# Shaping a Minibinder Against a Bacillus Phage Protein

The target was a phage protein from Bacillus, or possibly one domain of it. Its binding site lay mainly along one helix bearing both nonpolar and polar side chains, with a second helical stretch alongside.

Target sequence: MDILGLDPRALATLGALEYTNRRNKLIEDSEKNIYECKEIKEILQSLPKEKQIEVLENQAHFEAVAKMIEQNNLILLEQMKALQLIQK

Starting minibinder, 68 residues: MSEEEKEEARELARLAKDLARRFGISKKNALQGVIELIKWMAAQEPPLISEKDAKEAIKIVEEEFKKD

The predicted pose of the binder on its target:
């Protein structure tokens, strides 16, 4: 067994892809005035556009990390099931 | 770039396409994400790759994303 989960290069690549995917979604939603809640909308819309984008990019970074962990855990689960089936 | 480094760029693109397919990321966003990753590498202090190599790697990735 070489490694559980994604190797570091694959995980870093996945993180970059998830960040871009989430950032684009958040920016597209903001252009359509779609936000998670009214309070977030009011806070963001009180800011200059450049600052709004910064906030959304920071949010996308944190969410991409959470997504990377979730997806790596799914891979770990698959690997554990495969090992139990083979070894049992 | 050496032929080995060019092949590494192709492998990165193939990996990104596989990850995108596996995890439901659009091909467009996956391509954009890889390009941004390469640009991020070139922007570090010290750079992880040269600006010239980053531009060549991006072209290779774009070509690889055109394949099935």
């Amino acid at each position: 067994m070489d490694i559980l989960g994604l190797d570091p290069r694959a995980l870093a690549t996945l993180g970059a892809l998830e960040y871009t995917n989430r950032r684009n979604k958040l920016i597209e939603d903001s252009e359509k005035n779609i936000y998670e809640c009214k309070e977030i909308k009011e806070i963001l819309q009180s800011l200059p556009k450049e600052k709004q984008i910064e906030v959304l990019e920071n949010q996308a970074h944190f969410e991409a990390v959470a997504k990377m962990i979730e997806q790596n855990n799914l891979i770990l689960l698959e690997q554990m099931k495969a090992l139990q089936l083979i070894q049992k | 770039m050496s032929e080995e480094e060019k092949e590494e760029a192709r492998e990165l693109a193939r990996l990104a396409k596989d990850l995108a397919r596996r995890f439901g990321i659009s091909k467009k966003n996956a391509l954009q994400g890889v390009i941004e990753l390469i640009k991020w590498m070139a922007a570090q202090e010290p750079p992880l790759i040269s600006e010239k190599d980053a531009k060549e790697a991006i072209k290779i990735v774009e070509e690889e994303f055109k394949k099935d």

All structures and effects on binding were computed, not measured. Each mutant was made from the best design up to that point, called the working design, and compared with it.

## The two binder helices and their connecting loop

Against the starting design, F23→M with K55→E was predicted to give a better binder. In binder helix 1, F23 had rested on target L14 and Q71. The flexible methionine kept both and reached target K67, although binder R22 lost its contact with target I75. Position 55, in helix 3, had no lasting target contact in either form, so M23 was the likelier cause, though it was not tested alone. Both replacements were carried forward.

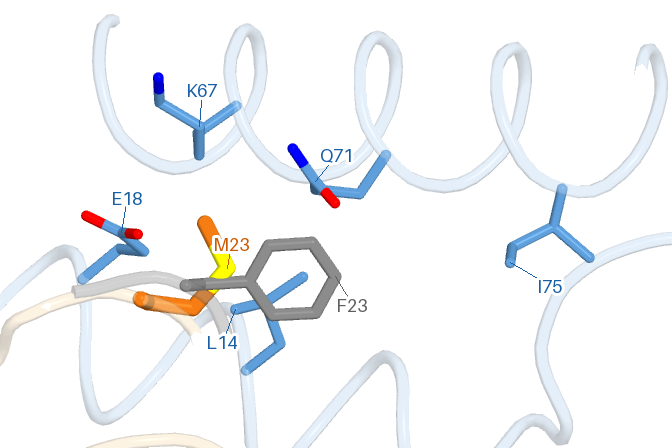
Binder F23→M near target L14, K67 and Q71, with the old side chain gray, the new one orange and target residues blue. Dashes in these pictures mark polar contacts in a single prediction; a bond that most other predictions lack is treated as absent in the text.

According to the structural model, L15→D, A30→P and E36→Y greatly decreased binding. Binder L15 had covered target R9, A10 and T13, while in helix 2, A30 met target L17 and E36 formed a salt bridge with target R23. The mutant could not be placed reliably. Lost nonpolar packing, a helix-breaking proline and a lost charge pair were all plausible causes.

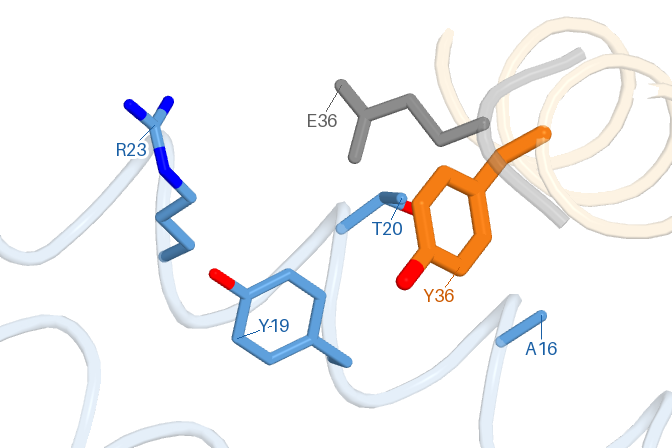
Binder E36→Y near target A16, Y19, T20 and R23.

For predicted binding, L19→V with V34→Y was harmful. The shorter valine in helix 1 kept target L14 but traded T13 for L17, and Y34 in helix 2 leaned on that same L17, which V34 had only grazed. Meanwhile, binder L12 lost target T13 and binder A16 lost target L17, suggesting that the new contacts came at the expense of helix 1's fit.

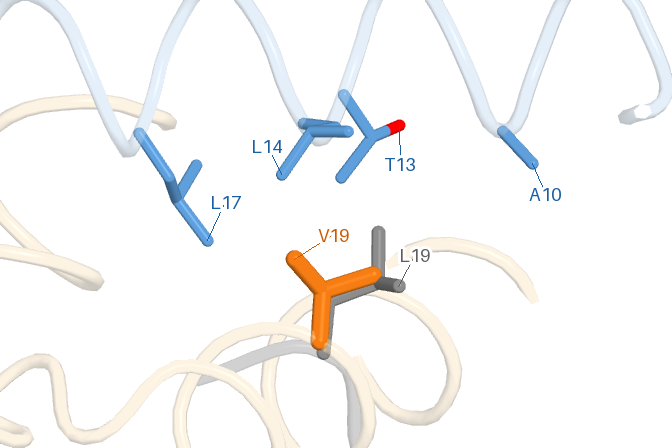
Binder L19→V among target A10, T13, L14 and L17.

Against the working design, L19→R with L37→W was predicted to leave a far poorer binder. Binder L19 had lain against target T13 and L14, and L37, in helix 2, against target A16. No dependable arrangement emerged, perhaps because arginine brought a charge into a largely nonpolar patch or because tryptophan needed too much room.

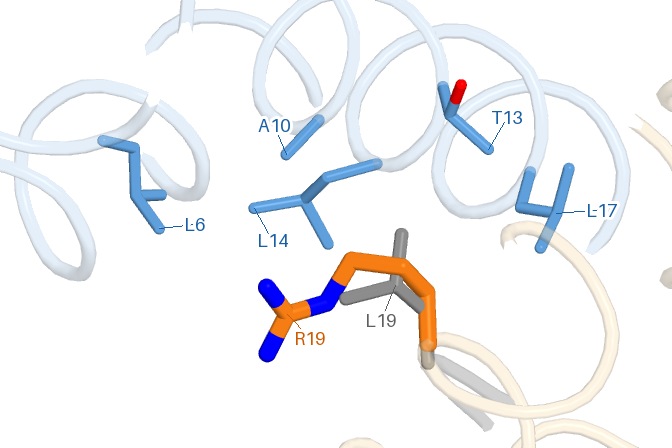
Binder L19→R near target A10, T13, L14 and L17.

In the model, L12→M with A30→M sharply decreased binding. Binder L12, in helix 1, had touched target T13, and A30 had sat against target L17. The mutant's position was uncertain. Both replacements were nonpolar, which pointed to shape: a long methionine may not have fitted where alanine had.

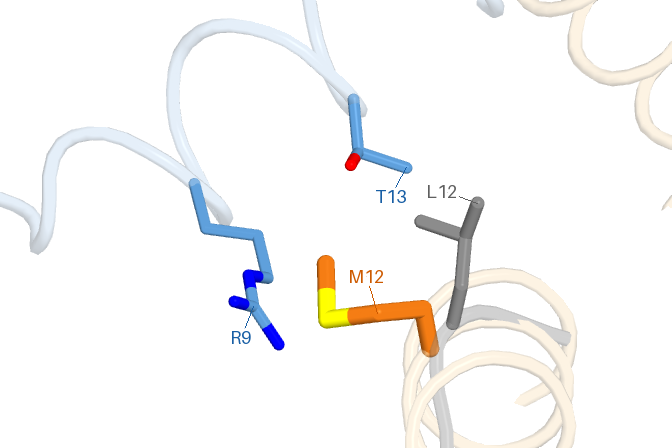
Binder L12→M near target R9 and T13, with the mutant overlaid on the working design's pose.

The pair N29→A and L37→F was very harmful to computed binding. In helix 2, N29 had made hydrogen bonds to target N21 and N24, which an alanine side chain cannot form. Phenylalanine also put a rigid ring where leucine had met target A16. Without a trustworthy complex, neither explanation could be preferred.

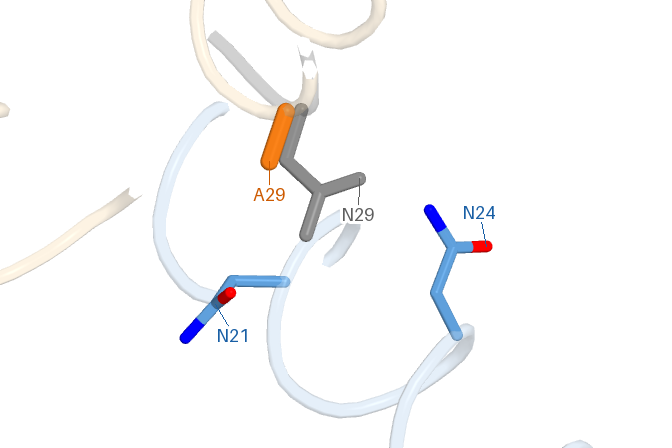
Binder N29→A beside target N21 and N24.

Together, L15→N, N29→S and A30→T were predicted to make a much poorer binder, with no well-defined position on the target. Asparagine made the side chain facing target R9, A10 and T13 polar. Serine may have been too short to bridge target N21 and N24, and the branched threonine may have crowded target L17.

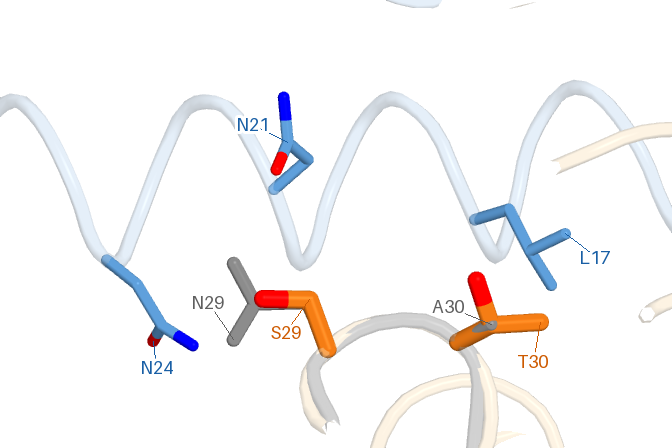
Binder N29→S and A30→T near target L17, N21 and N24, superimposed on the working design's pose.

## The polar flank and the surroundings of target L17

According to the model, E36→A decreased binding. The salt bridge to target R23 vanished, alanine found no steady partner, and neighboring binder L37 lost target A16. As a lone replacement, it showed that the glutamate contributed, probably by holding this part of helix 2 against the target.

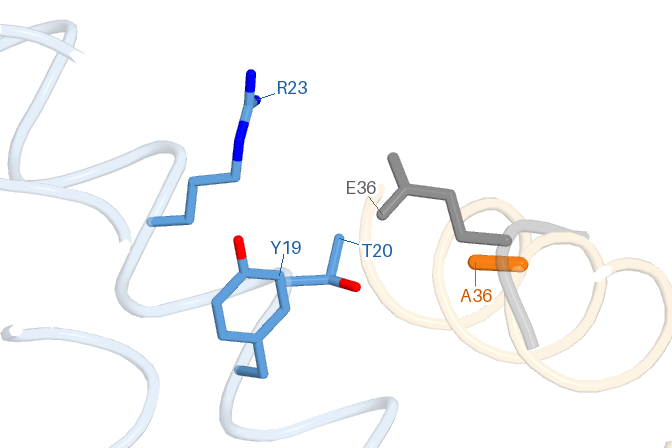
Binder E36→A near target Y19, T20 and R23.

For predicted binding, M23→V, I25→K and E36→H were severely harmful. Binder M23 had reached target L14, K67 and Q71, and loop residue I25 had nestled against target L17, E18 and N21. The new complex was too uncertain to interpret, but a shorter reach, a charge beside target L17 and the loss of the acid facing target R23 could each have mattered.

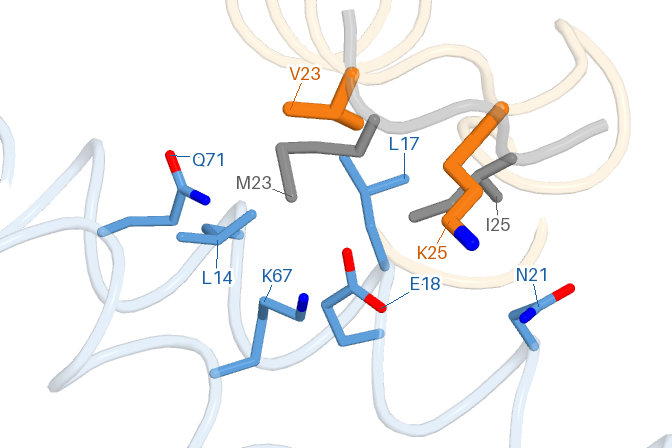
Binder I25→K and M23→V near target L14, L17, E18, N21, K67 and Q71.

Compared with the working design, A16→E, I25→L and G33→E were expected to leave a far poorer binder. Binder A16 and I25 had both contacted target L17, while G33 in helix 2 skimmed target A16, L17 and T20. No reliable placement was found. Glutamates probably suited these close quarters poorly, and the milder leucine replacement could not be judged separately.

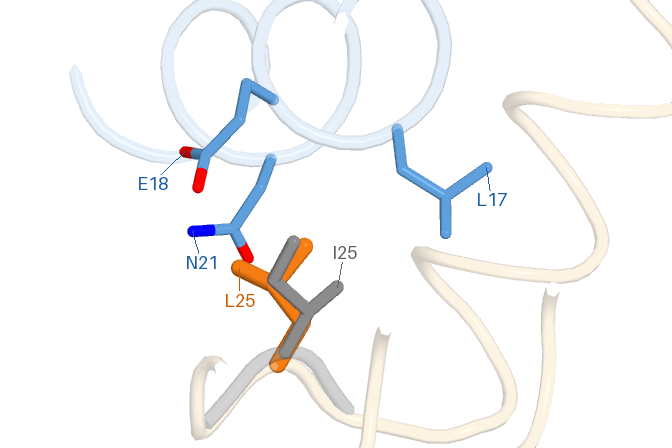
Binder I25→L near target L17, E18 and N21, overlaid on the working design's pose.

## Binder position 15 and the helical faces

In the structural model, L15→F with V34→S decreased binding. Phenylalanine kept target A10 and T13 but lost R9, while serine, like valine, only brushed target L17. Binder E36 gained a hydrogen bond to target T20, but binder A16 lost target L17. That loss had also accompanied L19→V with V34→Y, hinting that the contact mattered.

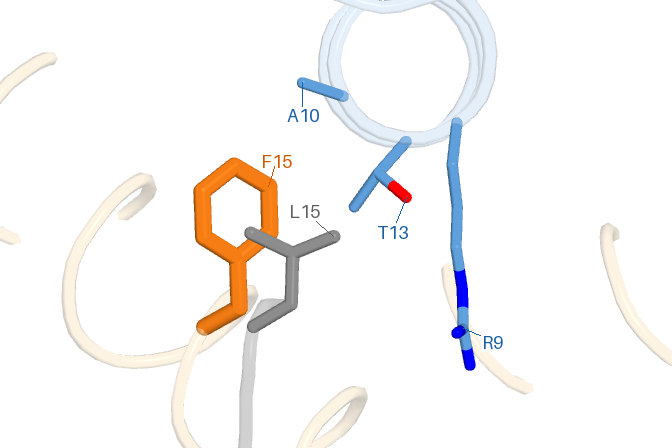
Binder L15→F beside target R9, A10 and T13.

For computed binding, E11→M with L15→Y was essentially inconsequential, and neither was kept. In helix 1, methionine gave up the faint contact of E11 with target R9. Tyrosine held target A10 and T13 but not R9, and binder L19 gained target L17. Position 15 could therefore accommodate a ring in this setting, with gains perhaps offsetting losses.

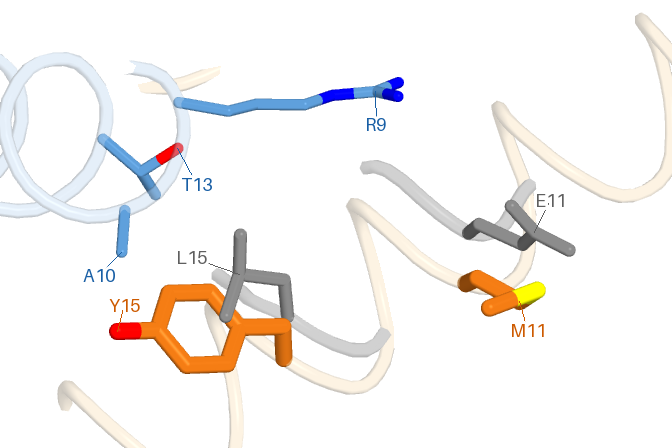
Binder L15→Y and E11→M near target R9, A10 and T13.

The combination of L15→Y, M23→Y and Q32→T was predicted to give a much poorer binder, whose placement was unresolved. Since Y15 had just been tolerated, suspicion fell on the others. Y23 added a polar ring where methionine had met target L14, K67 and Q71. In helix 2, threonine shortened Q32, which had lain on target T20 and hydrogen-bonded to target N24.

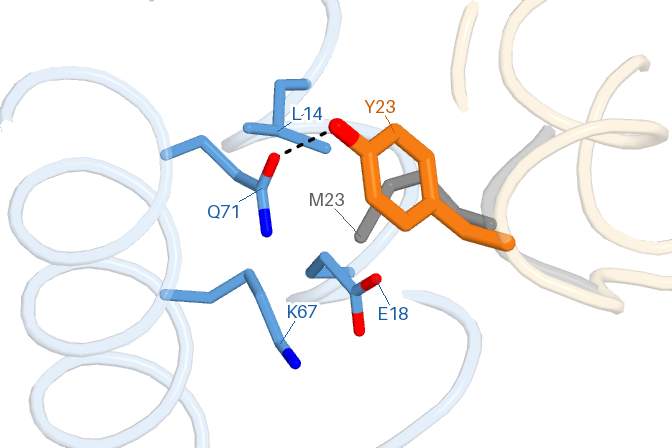
Binder M23→Y near target L14, E18, K67 and Q71.

According to the model, L15→V with A16→I greatly decreased binding and left no convincing complex. Valine offered less reach toward target R9, A10 and T13, while isoleucine added bulk where binder A16 had met target L17. Both also branch next to the backbone, which may have destabilized helix 1.

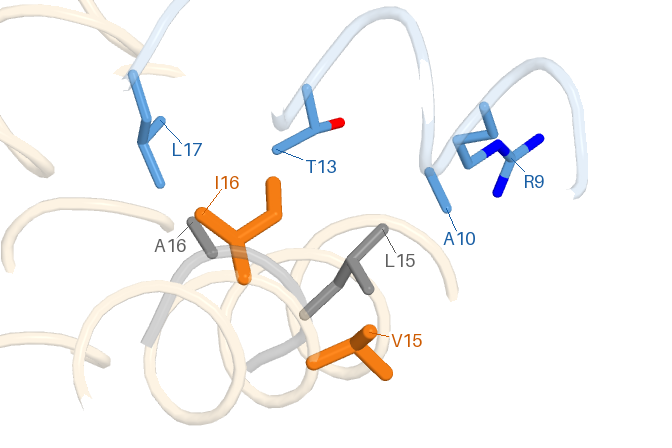
Binder A16→I and L15→V near target R9, A10, T13 and L17, superimposed on the working design's pose.

For predicted binding, Q32→N with L37→S was very harmful, and the binder's position became uncertain. Asparagine kept the amide but was one carbon shorter, possibly too short to reach target N24. Serine removed most of the nonpolar surface that had covered target A16.

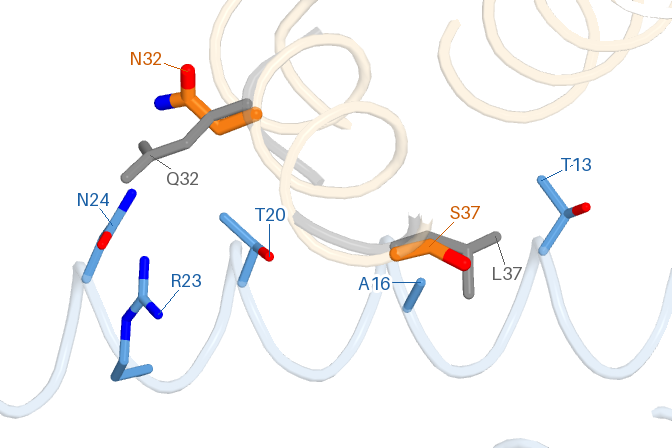
Binder L37→S and Q32→N near target A16, T20 and N24, overlaid on the working design's pose.

## Helix 1 opposite target R9, T13 and L14

Against the working design, L19→I was predicted to yield a better binder. Isoleucine retained target T13 and L14 and added L17, whereas valine, in an earlier paired mutant, had reached L17 but lost T13. Because leucine and isoleucine are the same size, the gain probably came from shape: branching near the backbone with enough length to span the patch. I19 was carried forward.

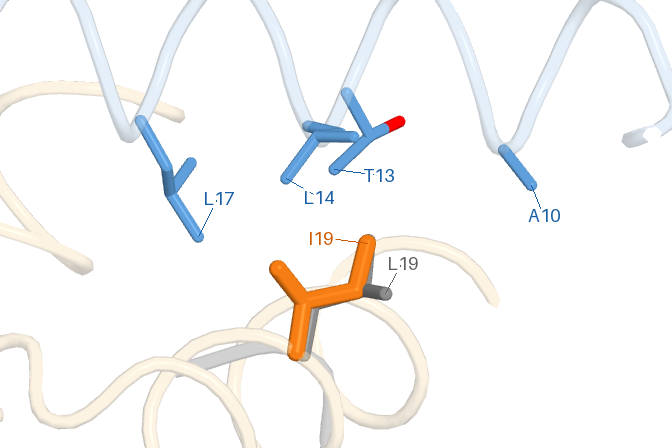
Binder L19→I among target A10, T13, L14 and L17.

In the model, E8→Y, L12→E and W40→F increased binding. In helix 1, Y8 preserved a backbone hydrogen bond to target R9 and also lay against that arginine. E12 still touched target T13, as leucine had, but added a hydrogen bond to it and a salt bridge with target R9. Position 40, in helix 2, made no persistent contact either way. A better match around the arginine was the likely reason, although no replacement was isolated. All three joined the working design.

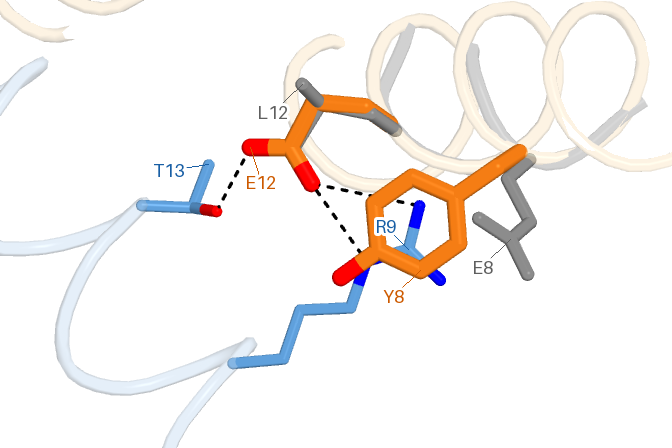
Binder L12→E and E8→Y beside target R9 and T13.

## The loop and helix 2 opposite target T20 and N21

For computed binding, S26→V made no appreciable difference and was not retained. Both serine and valine merely grazed target N21 from the loop, so the change in polarity probably had little to act on.

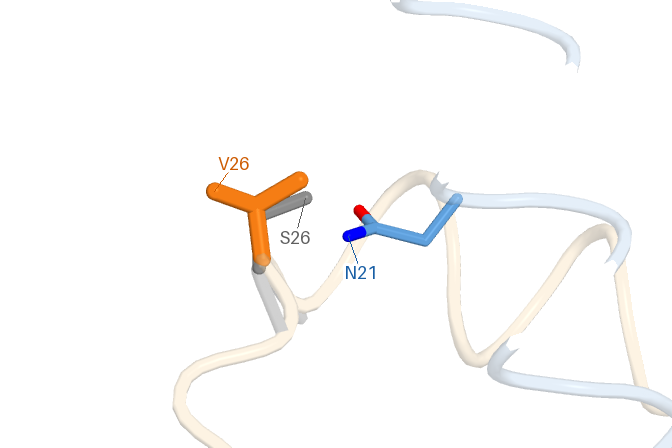
Binder S26→V beside target N21.

Against the working design, Q32→I with G33→A was predicted to leave a poorer binder. Isoleucine stayed on target T20 but lost the hydrogen bond to target N24. Alanine pressed on target L17 and T20, which glycine had hardly touched, while binder L37 lost target A16. The missing bond, or a methyl group nudging helix 2 outward, may have outweighed the added packing.

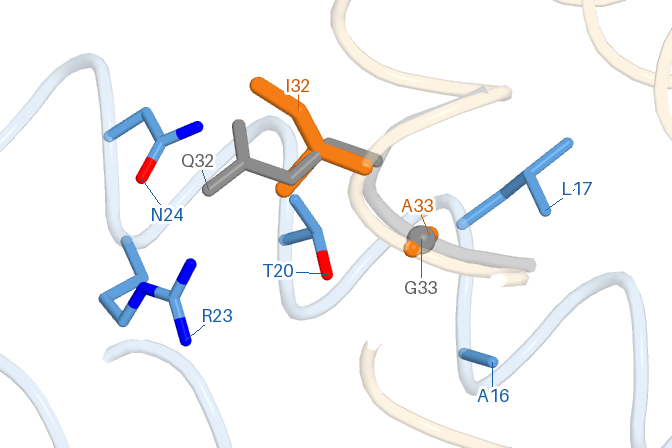
Binder Q32→I and G33→A near target A16, L17, T20 and N24.

## The whole interface

The best design carried E8→Y, L12→E, L19→I, F23→M, W40→F and K55→E. It was predicted to bind far better than the starting design, and its interface was modelled with confidence.

Final sequence: MSEEEKEYAREEARLAKDIARRMGISKKNALQGVIELIKFMAAQEPPLISEKDAEEAIKIVEEEFKKD

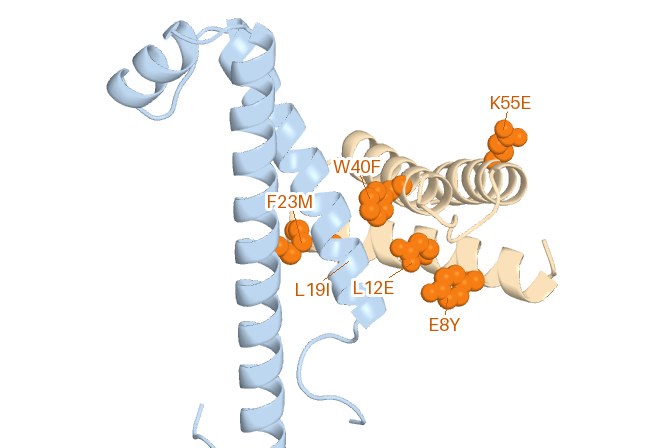
The final complex, with the target pale blue, the binder pale orange and side chains that differ from the start as orange spheres.

The predictions favored a closely fitted nonpolar center. Binder I19 spanned target T13, L14 and L17 and was the only replacement that helped when tested alone. Binder A16, I25 and A30 also met target L17, while binder L15 covered target R9 and T13, M23 reached target L14, K67 and Q71, and L37 covered target A16.

Around that center, they favored matched polar partners. Binder Y8 and the acidic E11 and E12 engaged target R9. The amides of binder N29 and Q32 served target N24, with N29 also bonding to target N21, and binder E36 paired with target R23 and T20.

The predictions argued against removing the acid at binder position 36. On the less certain evidence of combined replacements, they also disfavored enlarging binder positions 16, 30 and 33, shortening the amides at 29 and 32, and putting charged or small polar side chains at 15, 19, 25 and 37.